Minibinder design against a PIN domain-containing protein from Halobacteria

Target sequence: MYVDTDVVLAVLKADDWLSSAVDLEKIPDPKTSVATCIEVQYAMQDEWDRERRTTVHEQLADEGVQLVPLRFEHIDAGSTLQRAYERLNLFDAVHLGVATVLDETVVSTDTLYPEIQEIEHIDPRDLE

Starting binder sequence: SYLERRQARIGANWLRFIAAKAAQGDPEAKEILESLKVLGAVMRSYFDEGDDLSIEFREALRN

Modelled complex:
Amino acid sequence: MYVDTDVVLAVLKADDWLSSAVDLEKIPDPKTSVATCIEVQYAMQDEWDRERRTTVHEQLADEGVQLVPLRFEHIDAGSTLQRAYERLNLFDAVHLGVATVLDETVVSTDTLYPEIQEIEHIDPRDLE
Amino acid sequence: SYLERRQARIGANWLRFIAAKAAQGDPEAKEILESLKVLGAVMRSYFDEGDDLSIEFREALRN
């Protein structure tokens, strides 16, 4: 499953609003991308020091979350989605492009993702 | 947009850190560097060549 930034924050940030609802053991083969790492660094820029912000990839590895190598085919898939769904921002397009190419379900609380017919989506709070 | 510009600047700063580790031979850092080059190419398409964020990505990729 491809995990979005809100899920990653729930795993890495001790007092995150979503942390009690996310169980990483219920997310098979969790994976994400460097776009998520940048979004986490942005979200934590006022709360984490530089070392912690620049080692998000190591923190993810410690939790068993894989970083998928980003390829131009992921970007192409994301651009196609962004053209069909103009509310997707650049980083949404990257997330969904990766998930589409890999045929992975997206785990996220984002309310726009259920509207996107080309992807399979699940809210982490609805996992068994 | 303002958010995307902030994220691009953060990405460029992280790219410099990762590039230094890749130059030391860290294989994970080399893979992340290649992924950041792909992301950086997309982010540059949102900015003019003379934009300081475009310059930051080019300088960070020099390693």
């Amino acid at each position: 499953m491809y995990v979005d930034t809100d899920v990653v924050l729930a795993v890495l940030k001790a007092d995150d609003w979503l942390s009690s609802a996310v169980d990483l053991e219920k997310i098979p083969d969790p994976k994400t991308s460097v776009a998520t790492c940048i979004e986490v660094q942005y979200a934590m820029q006022d709360e984490w020091d530089r070392e912690r912000r620049t080692t998000v990839h190591e923190q993810l590895a410690d939790e068993g979350v894989q970083l998928v190598p980003l390829r131009f085919e992921h970007i192409d898939a994301g651009s196609t989605l962004q053209r069909a769904y103009e509310r997707l921002n650049l980083f949404d397009a990257v997330h969904l492009g990766v998930a589409t190419v890999l045929d992975e379900t997206v785990v996220s609380t984002d309310t726009l993702y259920p509207e996107i017919q080309e992807i399979e989506h699940i809210d982490p709070r609805d996992l068994e | 947009s303002y958010l995307e510009r902030r994220q691009a600047r953060i990405g460029a700063n992280w790219l410099r850190f990762i590039a230094a580790k890749a130059a030391q031979g860290d294989p994970e850092a080399k893979e992340i560097l290649e992924s950041l080059k792909v992301l950086g190419a997309v982010m540059r398409s949102y900015f003019d060549e003379g934009d300081d964020l475009s310059i930051e990505f080019r300088e960070a990729l020099r390693n």

All structures and binding changes described here are computed predictions, not measurements.

1. Leu36Lys replaces a leucine on the binder's second helix that rests against target Val34. This candidate is predicted to bind far more weakly than the starting design, which remains the incumbent. No reliable complex emerges, probably because a charged amine is costly to bury against a nonpolar valine.

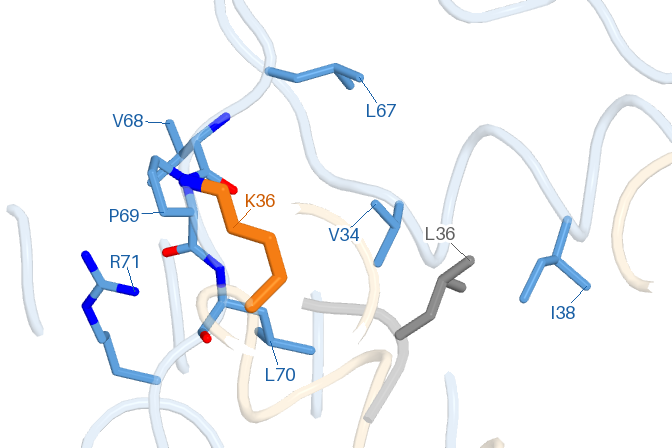
Leu36Lys laid onto the incumbent's pose, with the old side chain gray, the new one orange, and target residues including Val34 and Ile38 blue. The close-ups each come from a single predicted structure, whose polar contacts are dashed; a bond that most other predictions lack is treated as absent in the text.

2. Ile18Val+Leu39Lys changes first-helix Ile18, which only grazes target His57, and second-helix Leu39, which contacts target Leu70. The calculation strongly disfavors the pair and cannot place the binder with confidence. A charge at a hydrophobic contact is the likelier cause, although the substitutions are not tested separately.

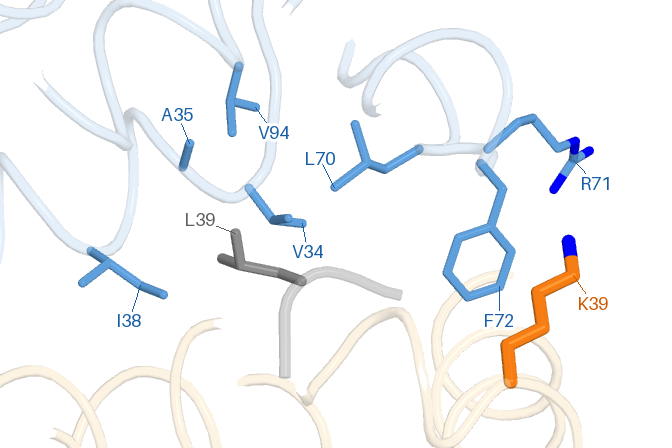
Leu39Lys overlaid on the incumbent's pose near target Val34, Ile38 and Leu70.

3. Arg6Ser+Ser35Met alters two hydrogen-bonding residues. First-helix Arg6 lies against target Tyr42 and bonds to Gln45, while second-helix Ser35 touches target Val34 and Leu70 and bonds to the latter's backbone. Predicted binding is much weaker, with no dependable pose. Methionine lacks serine's hydroxyl and may not fit its space, though the change at position 6 could contribute.

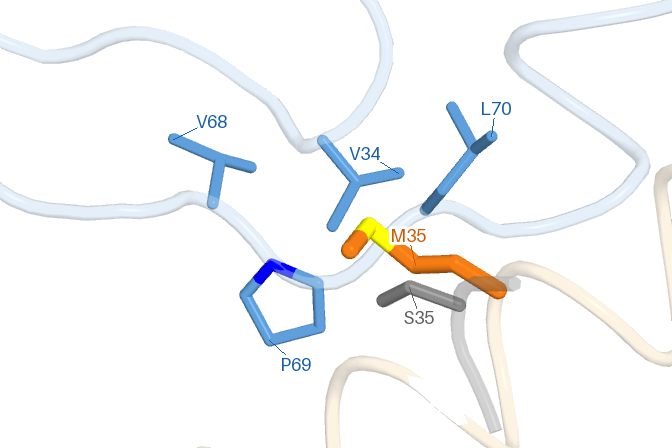
Ser35Met overlaid on the incumbent's pose near target Val34, Pro69 and Leu70.

4. Val38Lys replaces a second-helix valine nestled among target Leu70, Arg71, Phe72 and Ile75. It is predicted to weaken binding greatly. The binder's placement becomes uncertain, plausibly because lysine brings positive charge into a mostly hydrophobic patch bordered by an arginine.

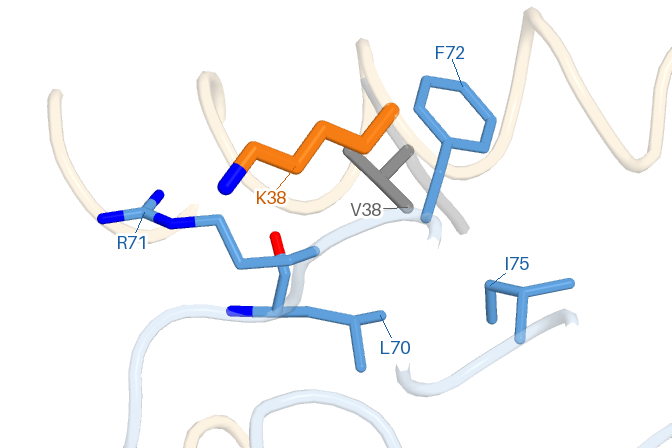
Val38Lys overlaid on the incumbent's pose among target Leu70, Arg71, Phe72 and Ile75.

5. Ala41Leu enlarges a second-helix residue that touches target Phe72. The candidate is predicted to bind more weakly. Leucine still meets Phe72, but first-helix contacts shift: binder Arg6 loses its packing against target Tyr42, binder Ile10 reaches target Gln45, and binder Trp14 and Ile18 make new interactions with target His57. The extra bulk may nudge the binder into a poorer fit.

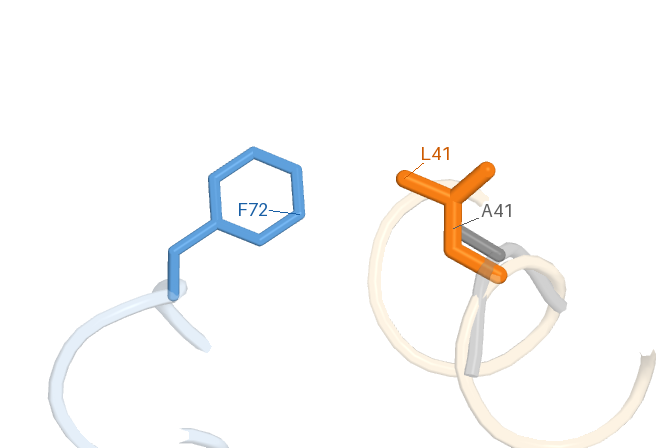
Ala41Leu beside target Phe72.

6. Ile10Val+Ser35Arg shortens first-helix Ile10, which contacts target Gln41 and Tyr42, and replaces the serine bonded to target Leu70. Binding is predicted to weaken sharply, and no trustworthy complex results. Arginine may be too long for the serine's site, and valine may also give up useful packing.

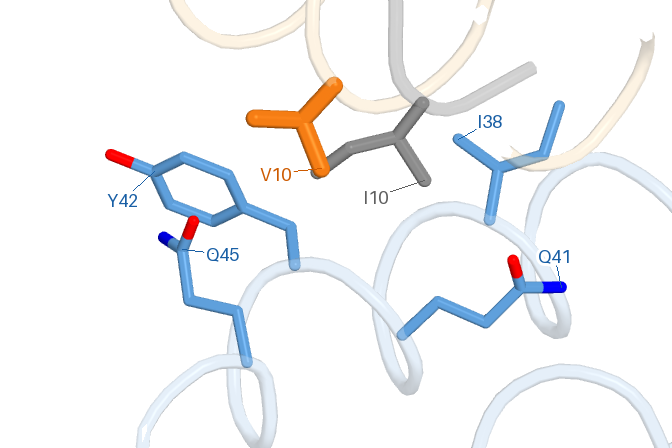
Ile10Val overlaid on the incumbent's pose near target Ile38, Gln41 and Tyr42.

7. Arg6Asn removes the arginine that meets target Tyr42 and Gln45. Predicted binding is essentially unchanged, so the incumbent stays. Asparagine keeps the Tyr42 contact without the hydrogen bond to Gln45. That bond therefore seems dispensable, which points toward Ser35Met as the problem in candidate 3.

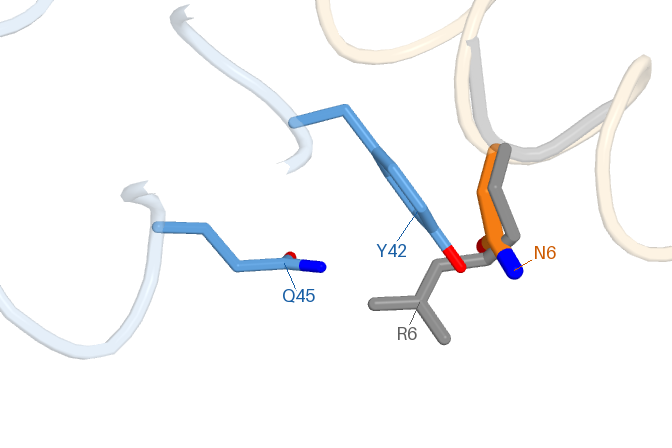
Arg6Asn beside target Tyr42 and Gln45.

8. Trp14Ser+Ser35Trp swaps residues between the helices. Binder Trp14 spreads across target Val34, Cys37, Ile38, Gln41, Thr54 and His57 and bonds to the Thr54 backbone, while binder Ser35 bonds to target Leu70. The swap is heavily disfavored by the calculation, which finds no convincing pose. It probably leaves a cavity at one site and crowds the other.

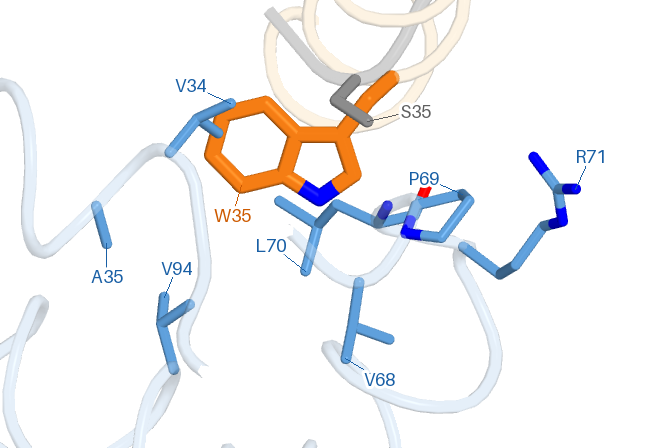
Ser35Trp overlaid on the incumbent's pose near target Val34, Pro69 and Leu70.

9. Gln7Lys+Met43Leu changes first-helix Gln7, which touches target Tyr42 and Phe91, and second-helix Met43, which also meets Phe91. The candidate is predicted to bind more tightly and becomes the incumbent. Lys7 keeps the aromatic contacts and forms a salt bridge with target Glu39. Leu43 rests on target Leu90, and binder Glu4 now touches target Asn89. The charge pairing is a plausible source of the gain, but its effect cannot be separated from the leucine's.

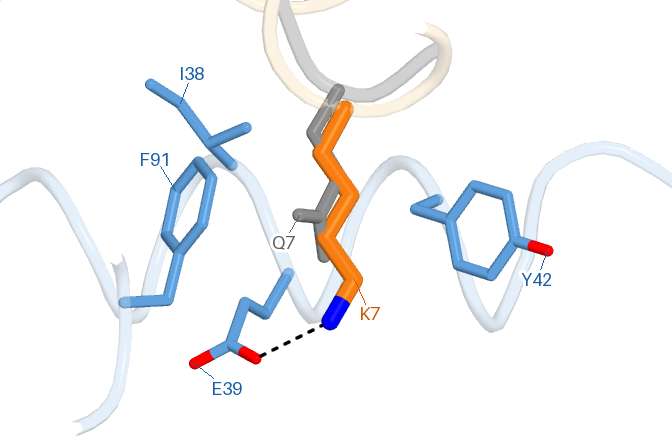
Gln7Lys among target Glu39, Tyr42 and Phe91.

10. Phe17Met+Leu36Tyr replaces first-helix Phe17, which sits on target Thr54, and the leucine against target Val34. Together they are predicted to weaken binding substantially. Met17 makes no consistent contact, while Tyr36 reaches target Val34 and Ile38. Some packing is gained elsewhere, but binder Glu4 loses its hold on target Leu90, and binder Lys7 its packing against target Glu39. The lost phenylalanine contact, displacement by the larger tyrosine, or both may be responsible.

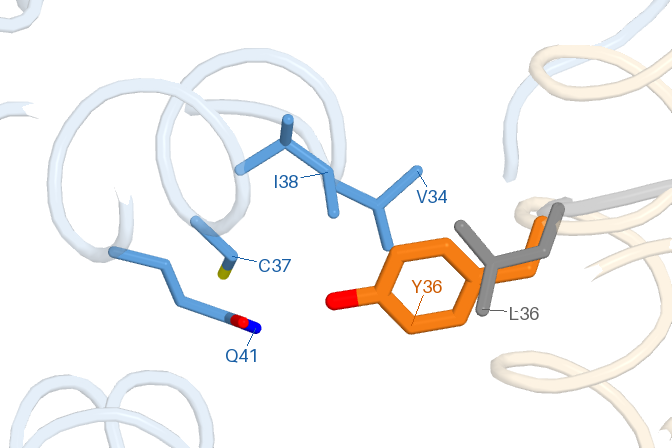
Leu36Tyr near target Val34, Cys37, Ile38 and Gln41.

11. Leu3Ile+Trp14Phe alters first-helix Leu3, which touches target Tyr42, and the broadly packed tryptophan bonded to target Thr54. The calculation favors this candidate, and both substitutions are carried forward. Ile3 stays on Tyr42, while Phe14 keeps only target Gln41, Thr54 and His57, without the hydrogen bond. Elsewhere, binder Ile10 reaches target Ile38 and binder Arg6 bonds to target Gln45, but some packing on target Leu67 and Leu90 is lost. A smaller ring may let the helix settle better, though the contacts do not clearly explain the gain.

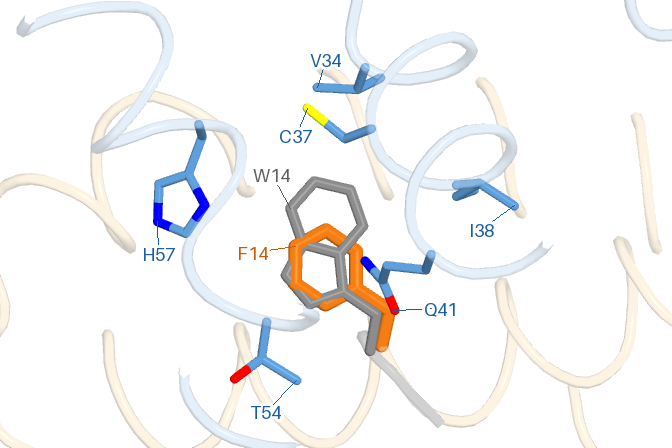
Trp14Phe among target Ile38, Gln41, Thr54 and His57.

12. Val38Phe puts a ring where valine meets target Leu70, Arg71, Phe72 and Ile75. The candidate is predicted to bind about as tightly as the incumbent and is not adopted. Phenylalanine touches the same residues, while binder Ala41 loses contact with target Phe72. Taken with Val38Lys, this suggests that the patch accepts extra hydrophobic bulk but not a positive charge.

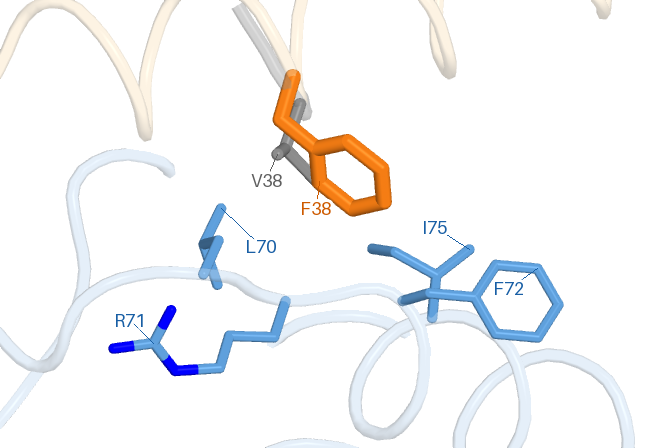
Val38Phe among target Leu70, Arg71, Phe72 and Ile75.

13. Arg6Glu reverses the charge of the residue contacting target Tyr42 and Gln45. The calculation shows little difference, and arginine is retained. Like asparagine, glutamate keeps the Tyr42 contact and drops the hydrogen bond, so charge appears unimportant here.

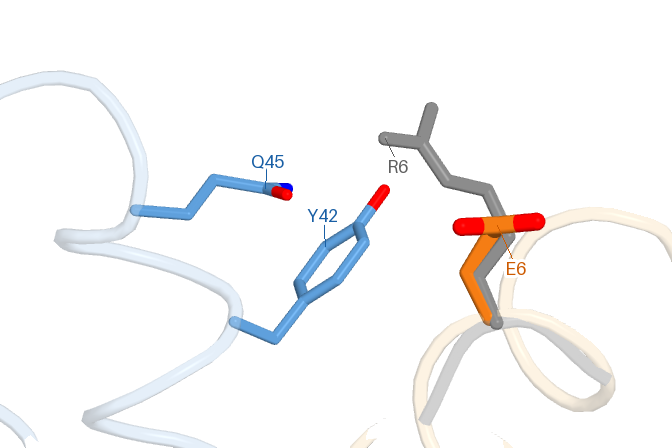
Arg6Glu beside target Tyr42 and Gln45.

14. Ser35Trp+Leu39Ile changes the serine bonded to target Leu70 and a leucine that now contacts target Val34, Ala35, Ile38 and Leu70. Much weaker binding is predicted, with no reliable arrangement of the chains. Every candidate that enlarges Ser35 has fared this way, suggesting a cramped site, but each carries another substitution. Here isoleucine's branching could also disturb the packing.

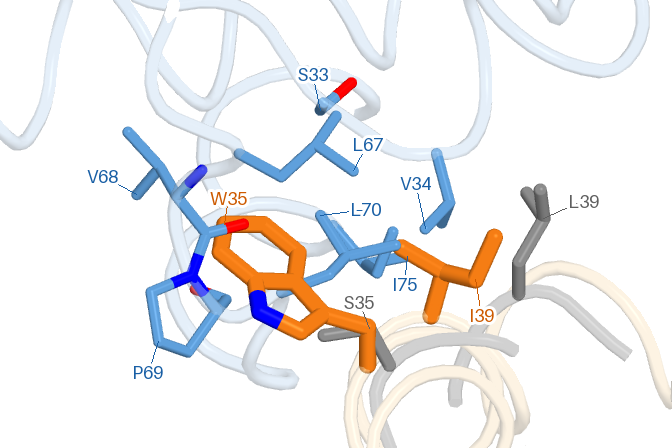
Ser35Trp+Leu39Ile overlaid on the incumbent's pose near target Val34, Pro69 and Leu70.

15. Glu4Phe replaces a first-helix glutamate that touches target Asn89 and hydrogen-bonds to the target's Leu90 backbone. It is predicted to strengthen binding, making this candidate the incumbent. Phe4 lies against target Leu90 and Phe91, and binder Val42 regains contact with Leu90. Covering this nonpolar surface with a ring is apparently worth more than the lost hydrogen bond.

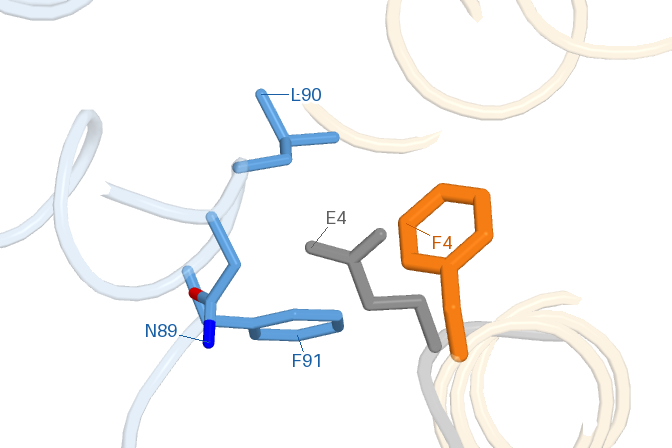
Glu4Phe beside target Asn89, Leu90 and Phe91.

16. Leu39Ala trims the leucine that sits against target Val34, Ala35 and Ile38. The candidate is predicted to bind far more weakly and is set aside. Its pose is uncertain, but alanine probably leaves a gap in the hydrophobic center of the interface.

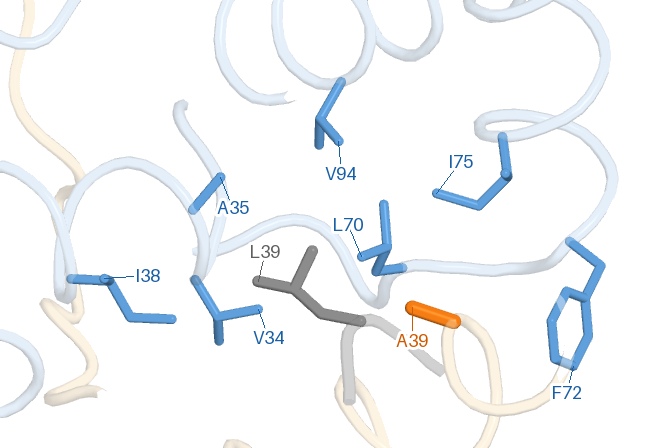
Leu39Ala overlaid on the incumbent's pose near target Val34, Ala35 and Ile38.

The best design is candidate 15, which carries Leu3Ile+Glu4Phe+Gln7Lys+Trp14Phe+Met43Leu and is predicted to bind far more tightly than the starting binder.

Final sequence: SYIFRRKARIGANFLRFIAAKAAQGDPEAKEILESLKVLGAVLRSYFDEGDDLSIEFREALRN

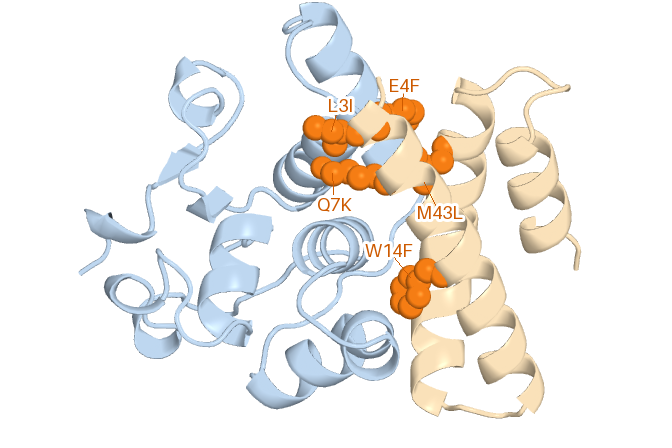
The whole final complex, with the target pale blue, the binder pale orange and side chains that differ from the start as orange spheres.

The predictions favor a largely hydrophobic face spread over two helices. On the binder's second helix, that means leucines at 36 and 39 against the surface around target Val34, and a nonpolar residue at 38, either valine or phenylalanine, beside target Leu70 and Phe72. Small residues are preferred nearby: alanine at 41 and, judging from paired substitutions, serine at 35, where it bonds to the target's Leu70 backbone.

On the first helix, the clearest predicted gain comes from phenylalanine at 4, covering target Leu90 and Phe91. Lysine at 7, opposite target Glu39, is favored together with leucine at 43, as is phenylalanine at 14 together with isoleucine at 3. Binder Ile10 and Phe17 supply further packing, while position 6 tolerates either charge or a neutral amide. The calculations argue against lysine in the second helix's hydrophobic contacts, added bulk at 35 or 41, and shrinking binder Leu39.